Scientist: The target is an NPP1-type necrosis inducing-like protein from Phytophthora. Its site spans strands and loops, mixing aromatic side chains with charged, mostly basic ones. The binder is an antibody Fv, numbered sequentially along each chain.

Target sequence: MLSLPHSTDAENSVVVFWDKANFAGNAVQVRRAFMGQTCYNDNVGKPSSITWKNLPTTGRFEGKSKIAFYSERSCKGIVKAWFTTGKDFPTNLALDGLNDNVKSFMLWQINEEPRVYQD

Starting design: VH: QITLKESGPTLVKPTQTLTLTCTVSGFSLKFPYDHWIRQPPGKALEWLGVIVWNGYTKYNAAFMSRLTITKDNSKNQVVLTMNNMDPVDTATYYCARSDVVYHTFDYWGQGTLVTVSS VL: DIQMTQSPSSLSASVGDRVTITCKASQDIYQDVAWYQQKPGKAPKLLIYDASNRATGVPDRFSGSGYGTDFTFTISSLQPEDIATYFCQQNDPYLYTFGQGTKLEIK

A model of the two together, with the target as the first chain:
Amino acid sequence: MLSLPHSTDAENSVVVFWDKANFAGNAVQVRRAFMGQTCYNDNVGKPSSITWKNLPTTGRFEGKSKIAFYSERSCKGIVKAWFTTGKDFPTNLALDGLNDNVKSFMLWQINEEPRVYQD
Amino acid sequence: QITLKESGPTLVKPTQTLTLTCTVSGFSLKFPYDHWIRQPPGKALEWLGVIVWNGYTKYNAAFMSRLTITKDNSKNQVVLTMNNMDPVDTATYYCARSDVVYHTFDYWGQGTLVTVSS
Amino acid sequence: DIQMTQSPSSLSASVGDRVTITCKASQDIYQDVAWYQQKPGKAPKLLIYDASNRATGVPDRFSGSGYGTDFTFTISSLQPEDIATYFCQQNDPYLYTFGQGTKLEIK
């Protein structure tokens, strides 16, 4: 069997948490094979803006998926979500009620109650 | 189409300060990062520093003591200032633009050769 | 700093040949590698990003692969217009380091 070398590692998805608005300052990167409807409690510092790449894009939000950021651990508290396919990243979390206060996040692929990531 | 063009002196004497201007025109990226990169003759590219759309800067530690990058969004210009030039700083200087997702240098200026000699 | 060690430093090949260039990172950089083509007297041009994705307008004879520390760039069938220096680059925000380059010549 002959195959060309090619990366198939699912860990090429990343969410980048910036400590200043407009994707500036120091960054915390969370790299993982992200699963839908799973809550992640990673320590992301005190972010003011967020970017991502290579996240899953398909789901039940008009055929797309979203990523949601929460003010409390275990995906509780104030939440706001963005489509993963867009380039409309949260540029200033203060405008979203989440400045310096993201404690968990989740990939939303279906319109059902999310489950908490239990590690 | 995005176009970048470097302008400034091509000959600088040792100890003098180099000032180069990058003028950006055309369609821009939503969240551009503007960089200065140089290439000494026959050698690898060296990243010098970046200025983010909102004015935040980060510099290569090897050059940070003598390097300043500023921008003027009203003129679409990014300016490199590098103090105390030495003959080893002879290089082609490029401005380049990347986006916030992949941080690859998608857009480059044509480059300008700066020679540092007496 | 992450160092990018590229090999070979030069090579000569015939039109139609398969050309392979490698780049090794001094530490795990996942897939955060780009490959550039630089023709004499010109600025670099992005060919490959994220280790394996072709940039817009890049012919499919150009490809890349790798994850972690070992990366490969391939031209499947060399064309006369591919005379250039090729180099890899690590793309971690604010930590951009470049390989020394591979000068490619046509026999």
């Amino acid at each position: 069997m002959l195959s060309l070398p090619h990366s198939t590692d699912a860990e090429n998805s990343v969410v980048v948490f910036w400590d200043k608005a407009n994707f500036a300052g120091n960054a915390v990167q969370v790299r993982r094979a992200f699963m839908g409807q799973t809550c992640y409690n990673d320590n992301v510092g005190k972010p003011s803006s967020i970017t991502w790449k290579n996240l899953p894009t398909t789901g039940r939000f008009e055929g797309k998926s979203k990523i949601a950021f929460y003010s409390e651990r275990s995906c509780k508290g104030i939440v706001k979500a963005w489509f993963t396919t867009g380039k409309d990243f949260p540029t200033n979390l203060a405008l979203d009620g989440l400045n310096d206060n993201v404690k968990s996040f989740m990939l939303w692929q279906i319109n059902e109650e999310p489950r908490v990531y239990q590690d | 189409q995005i176009t970048l063009k470097e302008s400034g002196p091509t000959l600088v004497k040792p100890t003098q300060t180099l000032t180069l201007t990058c003028t950006v025109s055309g369609f821009s990226l939503k969240f551009p990062y503007d960089h200065w990169i140089r290439q000494p003759p026959g050698k690898a590219l060296e990243w010098l520093g970046v200025i983010v759309w909102n004015g935040y800067t980060k510099y290569n530690a090897a050059f940070m003591s003598r390097l300043t990058i500023t921008k003027d969004n009203s003129k679409n210009q990014v300016v490199l200032t590098m103090n105390n030039m030495d003959p080893v700083d002879t290089a082609t200087y490029y401005c380049a633009r990347s986006d916030v997702v992949y941080h690859t240098f998608d857009y480059w200026g044509q480059g300008t050769l700066v020679t540092v000699s007496s | 700093d992450i160092q990018m060690t590229q090999s070979p430093s030069s090579l000569s090949a015939s039109v139609g040949d398969r050309v392979t260039i490698t780049c090794k990172a001094s530490q795990d950089i996942y897939q955060d590698v780009a490959w550039y083509q630089q023709k004499p007297g010109k600025a670099p041009k992005l060919l490959i990003y994220d280790a394996s994705n072709r940039a817009t307008g890049v012919p499919d004879r150009f490809s890349g692969s790798g994850y972690g520390t070992d990366f490969t760039f391939t031209i499947s069938s060399l064309q006369p217009e591919d005379i250039a220096t090729y180099f890899c680059q690590q793309n971690d925000p604010y930590l951009y380091t470049f390989g020394q380059g591979t000068k490619l010549e046509i026999k």

Colleague: Every structure and change in binding here is a computational prediction, with nothing measured. At the start, the heavy chain covers target Asn22, Phe23 and Phe89, the light chain meets target Asn12, Trp18 and Arg31, and both reach target Lys53.

Scientist: What happens with heavy-chain Val101Leu and light-chain Asp50Lys?

Colleague: Predicted binding is greatly reduced, so the start remains the incumbent, our best design so far. Val101 in CDR-H3 rests against target Lys53 and Phe89, while Asp50 in CDR-L2 forms a salt bridge with target Lys53 and a hydrogen bond with target Asn54. The mutant cannot be placed reliably. Lysine facing lysine may repel, though the leucine could also contribute.

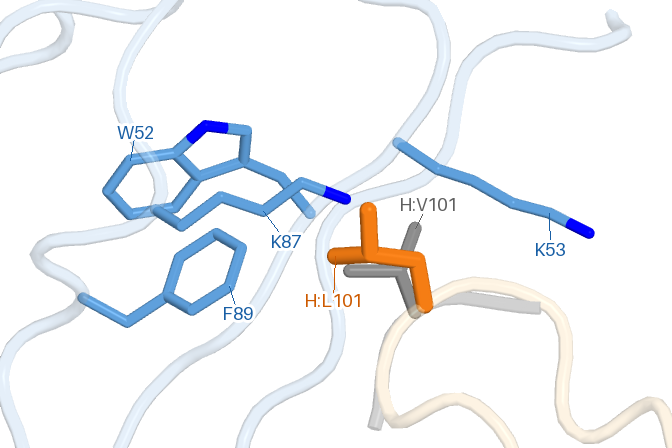
Heavy-chain Val101Leu is overlaid on the earlier pose, old side chain gray and new orange, with target Trp52, Lys53, Lys87 and Phe89 in blue. Only one of the repeated predictions is pictured each time, with dashes for its possible hydrogen bonds; a bond that most other predictions lack is treated as absent in the text.

Scientist: How about heavy-chain Phe31Tyr with Val52Asn?

Colleague: Predicted binding is improved, and this becomes the incumbent. In CDR-H1, Tyr31 keeps the phenylalanine's contacts with target Phe23 and Thr91 and adds Lys87 and Phe89. In CDR-H2, valine only grazes target Asn22, whereas asparagine's amide hydrogen-bonds to its backbone. Heavy-chain Tyr102 also gains a hydrogen bond to target Asn54. Either mutation could be responsible.

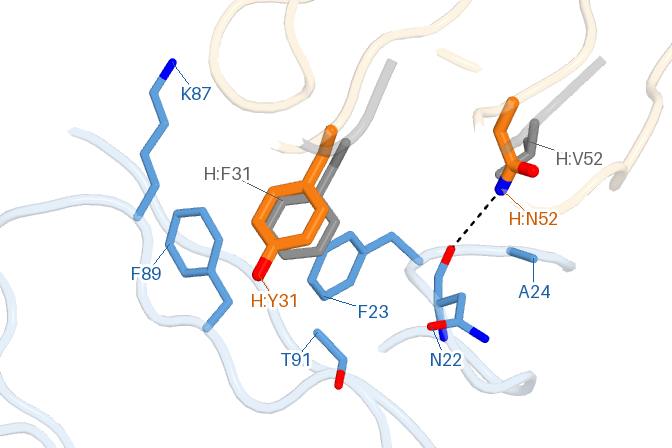
Heavy-chain Phe31Tyr and Val52Asn appear with target Asn22, Phe23, Lys87, Phe89 and Thr91.

Scientist: And heavy-chain Tyr33Leu with Asp99Gln?

Colleague: Predicted binding is essentially unchanged, and the incumbent stays. Tyr33 in CDR-H1 hydrogen-bonds to the backbone of target Phe23, and Asp99 in CDR-H3 pairs with target Lys87. Neither replacement keeps a lasting contact, so the contacts don't explain the tolerance.

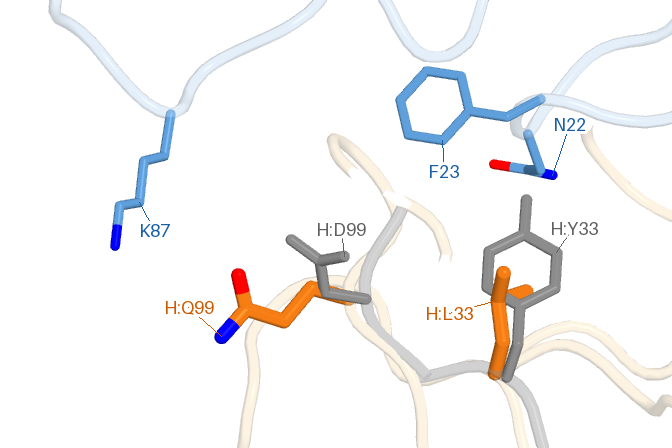
Heavy-chain Tyr33Leu and Asp99Gln are shown with target Asn22, Phe23 and Lys87.

Scientist: What does heavy-chain Asn54Asp do alongside light-chain Asp50Ala?

Colleague: The pair reduces predicted binding. The new CDR-H2 aspartate still lies against target Asn22 and adds a hydrogen bond to it. The light-chain alanine, however, gives up the links to target Lys53 and Asn54. Losing that charge pairing plausibly outweighs the new bond, although the effects aren't separated.

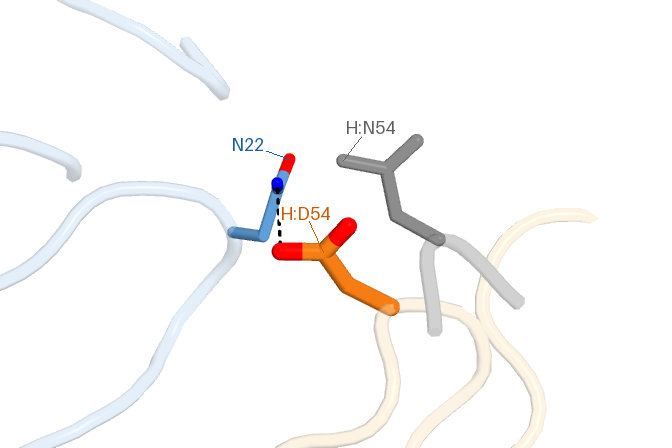
Heavy-chain Asn54Asp is drawn beside target Asn22.

Scientist: What about heavy-chain Asn52Gln and Tyr102Arg?

Colleague: Predicted binding is sharply reduced. In the incumbent, Asn52 bonds to the backbone of target Asn22, and Tyr102 in CDR-H3 leans on target Lys53 while bonding to target Asn54. With no trustworthy mutant pose, I can only suggest that glutamine is too long, or that arginine is unwelcome beside the lysine.

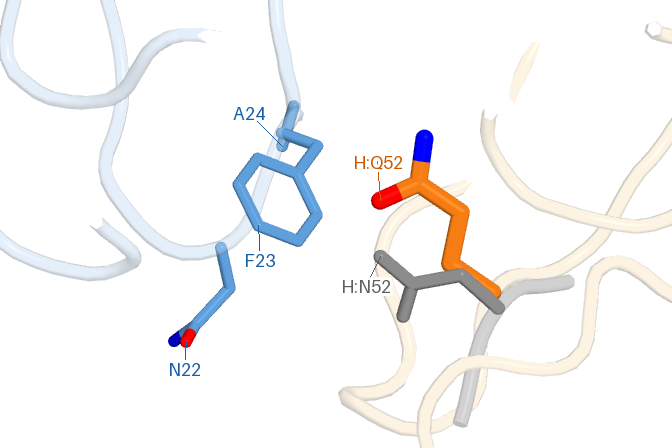
Heavy-chain Asn52Gln appears with target Asn22, Phe23 and Ala24.

Scientist: Suppose the heavy chain takes Trp53Ser and Tyr56Ser?

Colleague: That leaves predicted binding about unchanged, and neither is kept. In CDR-H2, Trp53 contacts target Asn22, while Tyr56 covers target Lys20, Ala24 and Gly25 and bonds to the Gly25 backbone. The serines retain only a faint touch on Ala24, and heavy-chain Tyr102 loses its hydrogen bond. A new one from heavy-chain Lys58 to target Asn26 may partly compensate.

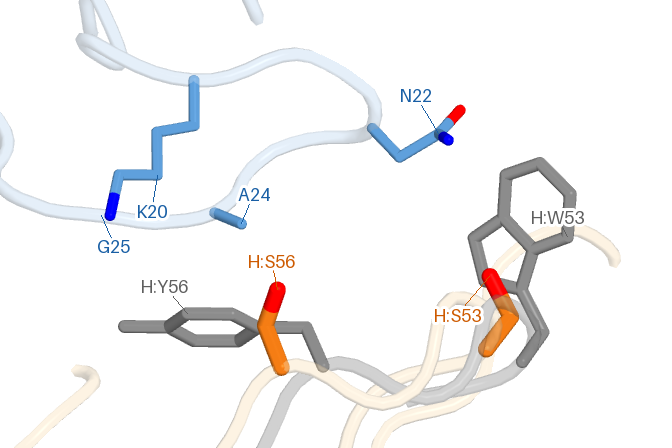
Heavy-chain Trp53Ser and Tyr56Ser are shown with target Lys20, Asn22, Ala24 and Gly25.

Scientist: And light-chain Tyr94Asn alone?

Colleague: Predicted binding is again roughly unchanged, so the tyrosine stays. Its ring in CDR-L3 sits against target Trp18, whereas asparagine makes no consistent contact. Heavy-chain Tyr31 gains a hydrogen bond to the backbone of target Lys87, perhaps offsetting the loss.

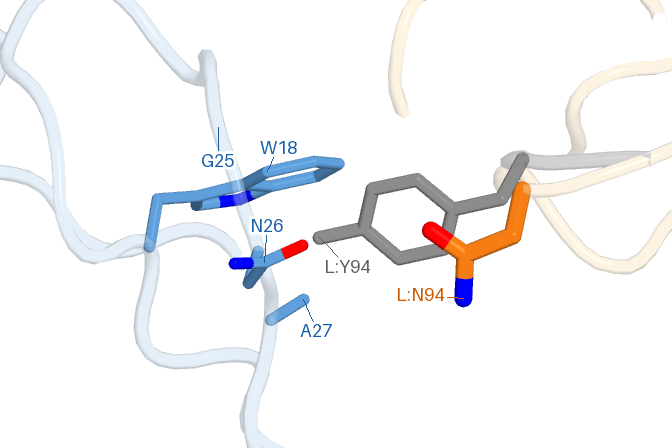
Light-chain Tyr94Asn is drawn with target Trp18, Gly25, Asn26 and Ala27.

Scientist: How does heavy-chain Trp53Phe fare with light-chain Gln31Tyr?

Colleague: The mutant has improved predicted binding and takes over as incumbent. Phe53 touches target Phe23 as well as Asn22, so the smaller ring may fit more snugly. In CDR-L1, tyrosine gives up glutamine's hydrogen bond to the backbone of target Asn12 but still packs against that residue, offering a broader surface. The credit can't be divided between them.

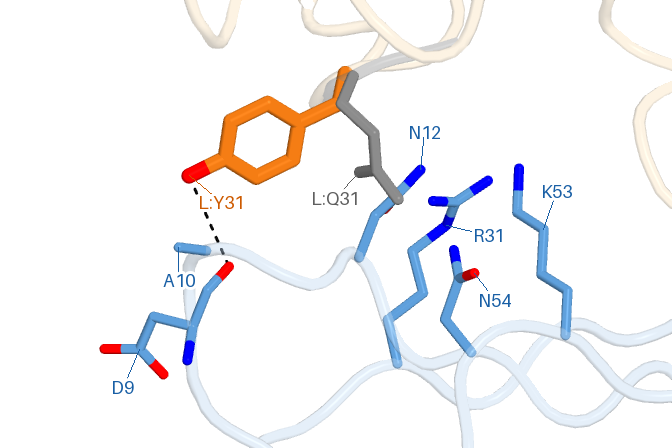
Light-chain Gln31Tyr appears with target residues including Asn12, Arg31, Lys53 and Asn54.

Scientist: What comes of heavy-chain Tyr56Ala plus light-chain Tyr30Val?

Colleague: Predicted binding is reduced. Tyr56 lies over target Ala24 and Gly25, while alanine scarcely reaches Ala24. In CDR-L1, valine still meets target Arg31, but lacks a flat ring to lay against it. Since serine at heavy-chain 56 is tolerated in an earlier pair, I suspect the light-chain mutation, without proof.

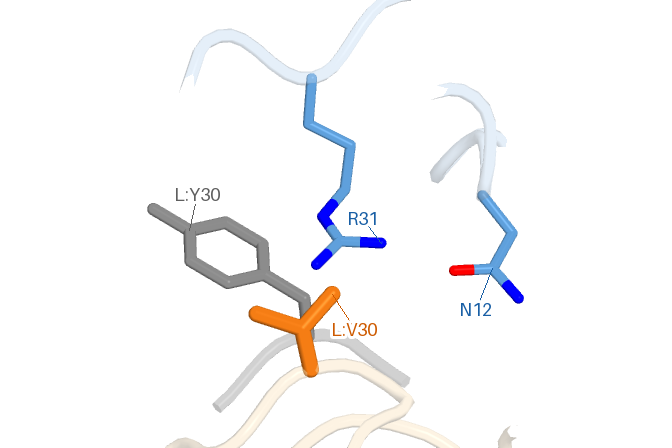
Light-chain Tyr30Val is shown with target Asn12 and Arg31.

Scientist: And heavy-chain Tyr31Arg with light-chain Asp50Glu?

Colleague: There is a large reduction in predicted binding, and no dependable pose. Arginine replaces a ring nestled among target Phe23, Lys87, Phe89 and Thr91, possibly bringing like charges together. Glutamate keeps Asp50's charge, but its extra length may misalign the bonds to target Lys53 and Asn54.

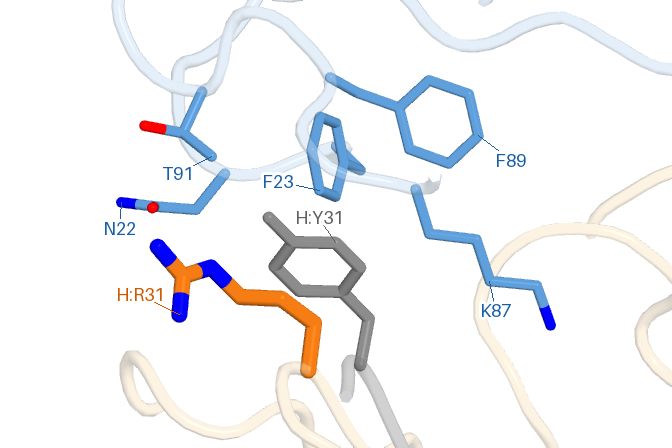
Heavy-chain Tyr31Arg is drawn with target Asn22, Phe23, Lys87, Phe89 and Thr91.

Scientist: What if both become glutamine, as heavy-chain Tyr31Gln and light-chain Asp50Gln?

Colleague: Predicted binding is greatly reduced here too, and the mutant's placement is uncertain. No positive side chain is introduced, which suggests that losing the aromatic packing, the aspartate's fit to target Lys53, or both is damaging enough.

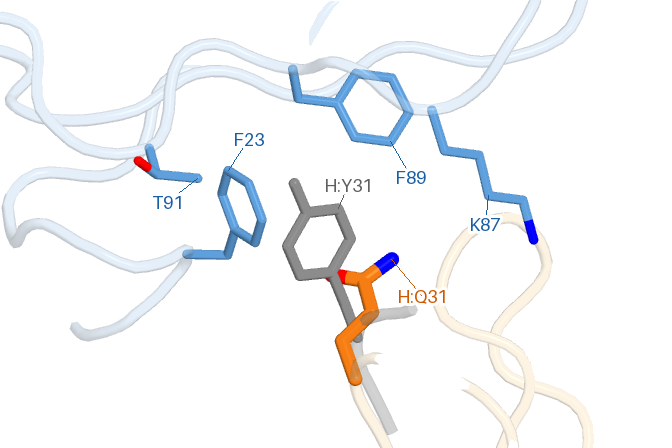
Heavy-chain Tyr31Gln is overlaid on the earlier pose with target Phe23, Lys87, Phe89 and Thr91.

Scientist: How about light-chain Tyr31Phe and Asp32Phe?

Colleague: They strongly reduce predicted binding. In the incumbent's CDR-L1, Tyr31 rests on target Asn12, and Asp32 forms salt bridges with target Arg31 and Lys53. The new contacts can't be read reliably. A bulky, uncharged ring between those basic residues seems the likelier problem, though the missing tyrosine hydroxyl may matter too.

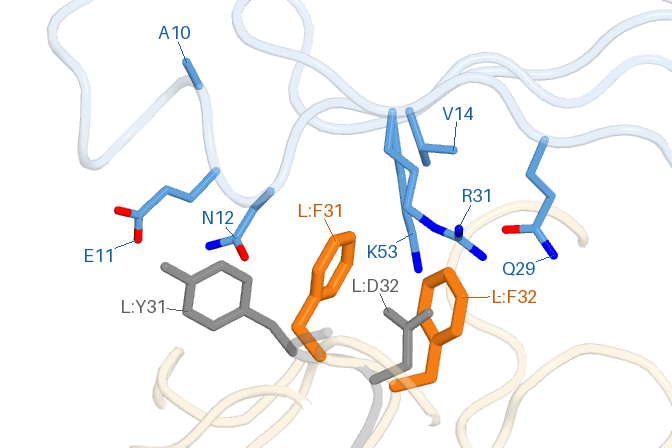
Light-chain Tyr31Phe and Asp32Phe appear with target residues including Asn12, Arg31 and Lys53.

Scientist: What does heavy-chain Asn54Ala do by itself?

Colleague: It improves predicted binding and joins the incumbent. Alanine touches target Asn22 just as asparagine does, and heavy-chain Tyr33 actually loses its bond to the backbone of target Phe23. The contacts don't account for the gain; perhaps a small side chain lets CDR-H2 settle more easily.

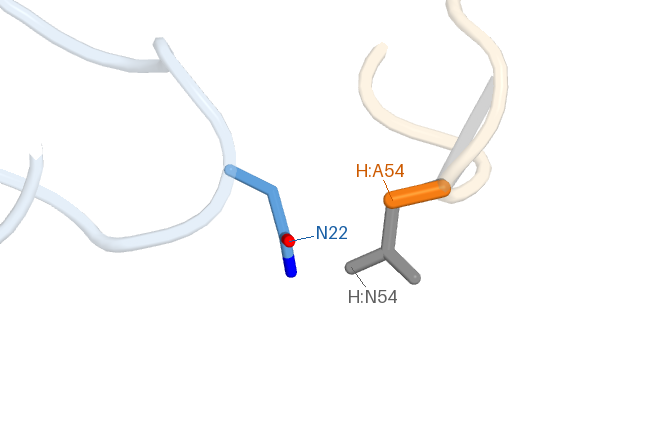
Heavy-chain Asn54Ala is shown beside target Asn22.

Scientist: And heavy-chain Val101Tyr by itself?

Colleague: Predicted binding is reduced. Tyrosine keeps valine's contacts with target Lys53, Lys87 and Phe89 and adds a hydrogen bond to the backbone of target Asn54, while light-chain Asp92 gains one to target Gln29. Extra bonds therefore needn't help. The position may be cramped, which would also fit the earlier leucine mutant.

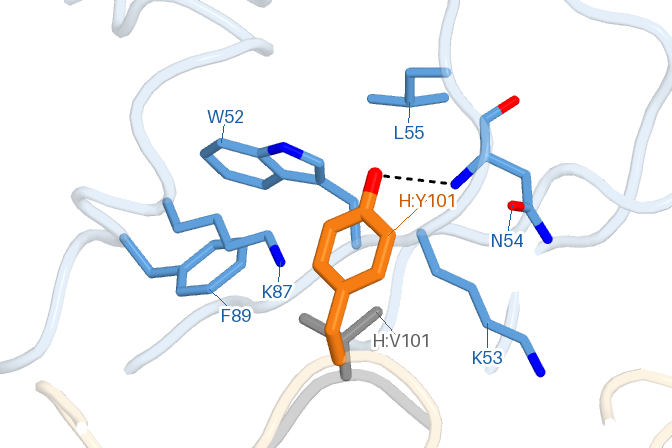
Heavy-chain Val101Tyr is drawn with target residues including Lys53, Asn54, Lys87 and Phe89.

Scientist: What happens with heavy-chain Ala54Tyr and light-chain Pro93Ile?

Colleague: Together they reduce predicted binding. Tyrosine still meets target Asn22, and isoleucine in CDR-L3 adds target Gln29 to proline's contact with Trp18. Heavy-chain Tyr56 and Val100 gain contacts with target Gly25 and Thr51, respectively, and the target Phe23 backbone bonds to heavy-chain Tyr33 instead of light-chain Tyr94. None of that clearly explains the decline. Added bulk or the loss of proline's rigidity might.

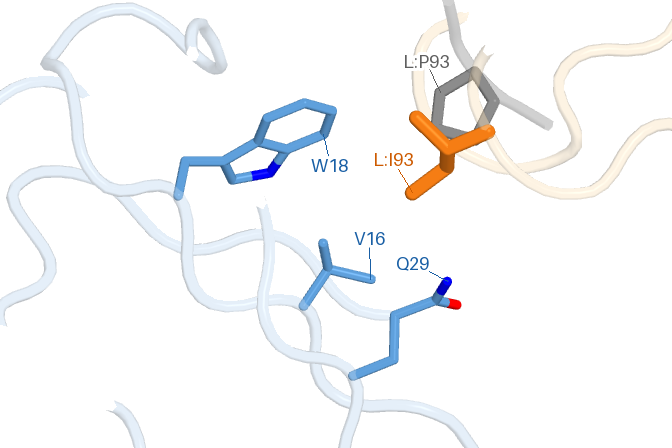
Light-chain Pro93Ile appears with target Val16, Trp18 and Gln29.

Scientist: And heavy-chain Tyr56Asn with light-chain Tyr31Leu?

Colleague: Predicted binding is reduced, so the incumbent holds. The replacements keep their respective contacts with target Ala24 and Asn12. Light-chain Asp50 loses a hydrogen bond to target Asn12, while heavy-chain Tyr31 and Tyr33 gain bonds to the backbones of target Lys87 and Phe23. The lost bond or the smaller packing surfaces may outweigh those gains.

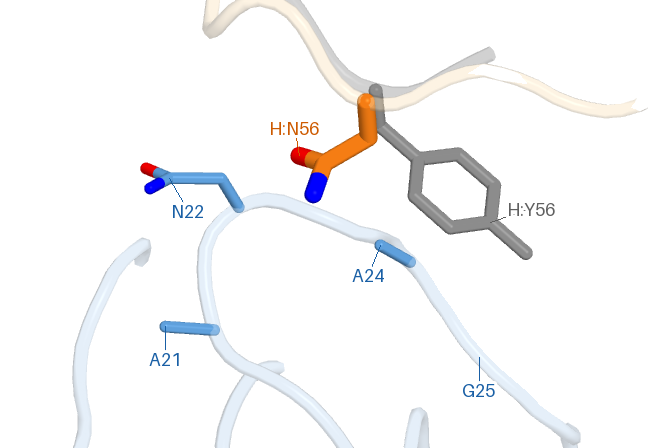
Heavy-chain Tyr56Asn is shown with target Ala21, Asn22, Ala24 and Gly25.

Scientist: Which design comes out best overall?

Colleague: The one carrying heavy-chain Phe31Tyr, Val52Asn, Trp53Phe and Asn54Ala with light-chain Gln31Tyr. Its predicted binding is greatly improved over the start, and its interface is modelled with moderate confidence.

Final design: VH: QITLKESGPTLVKPTQTLTLTCTVSGFSLKYPYDHWIRQPPGKALEWLGVINFAGYTKYNAAFMSRLTITKDNSKNQVVLTMNNMDPVDTATYYCARSDVVYHTFDYWGQGTLVTVSS VL: DIQMTQSPSSLSASVGDRVTITCKASQDIYYDVAWYQQKPGKAPKLLIYDASNRATGVPDRFSGSGYGTDFTFTISSLQPEDIATYFCQQNDPYLYTFGQGTKLEIK

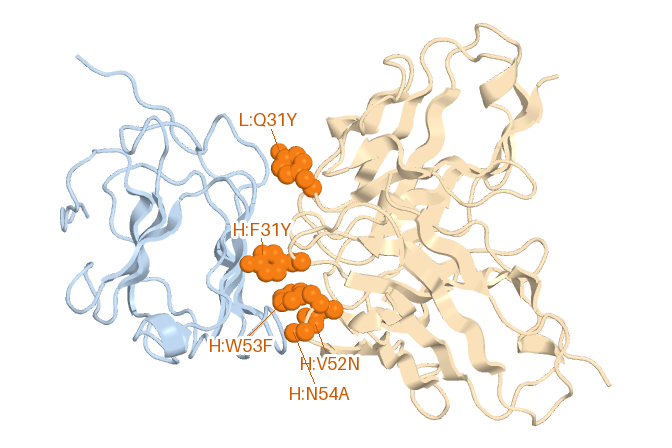
The final complex shows the target in pale blue and the binder in pale orange, with side chains that differ from the start as orange spheres.

Scientist: So what does this target want from a binder?

Colleague: The predictions favor short acidic side chains at light-chain 32 and 50, both facing target Lys53, with Asp32 also reaching target Arg31. They favor aromatic rings at heavy-chain 31 and 53 around target Phe23, and at light-chain 30 and 31 against target Arg31 and Asn12. Asparagine at heavy-chain 52 supplies a bond to the backbone of target Asn22. All of these preferences come from paired mutations, so each is an inference.

Single mutations give firmer support to compact side chains: alanine over asparagine at heavy-chain 54, and valine over tyrosine at heavy-chain 101. Heavy-chain 33 and 99 and light-chain 94 look more forgiving, and even the heavy-chain 53 and 56 rings can go together in one setting. The predictions argue against removing those light-chain aspartates, placing positive charge near the target's lysines, or adding bulk merely to collect contacts.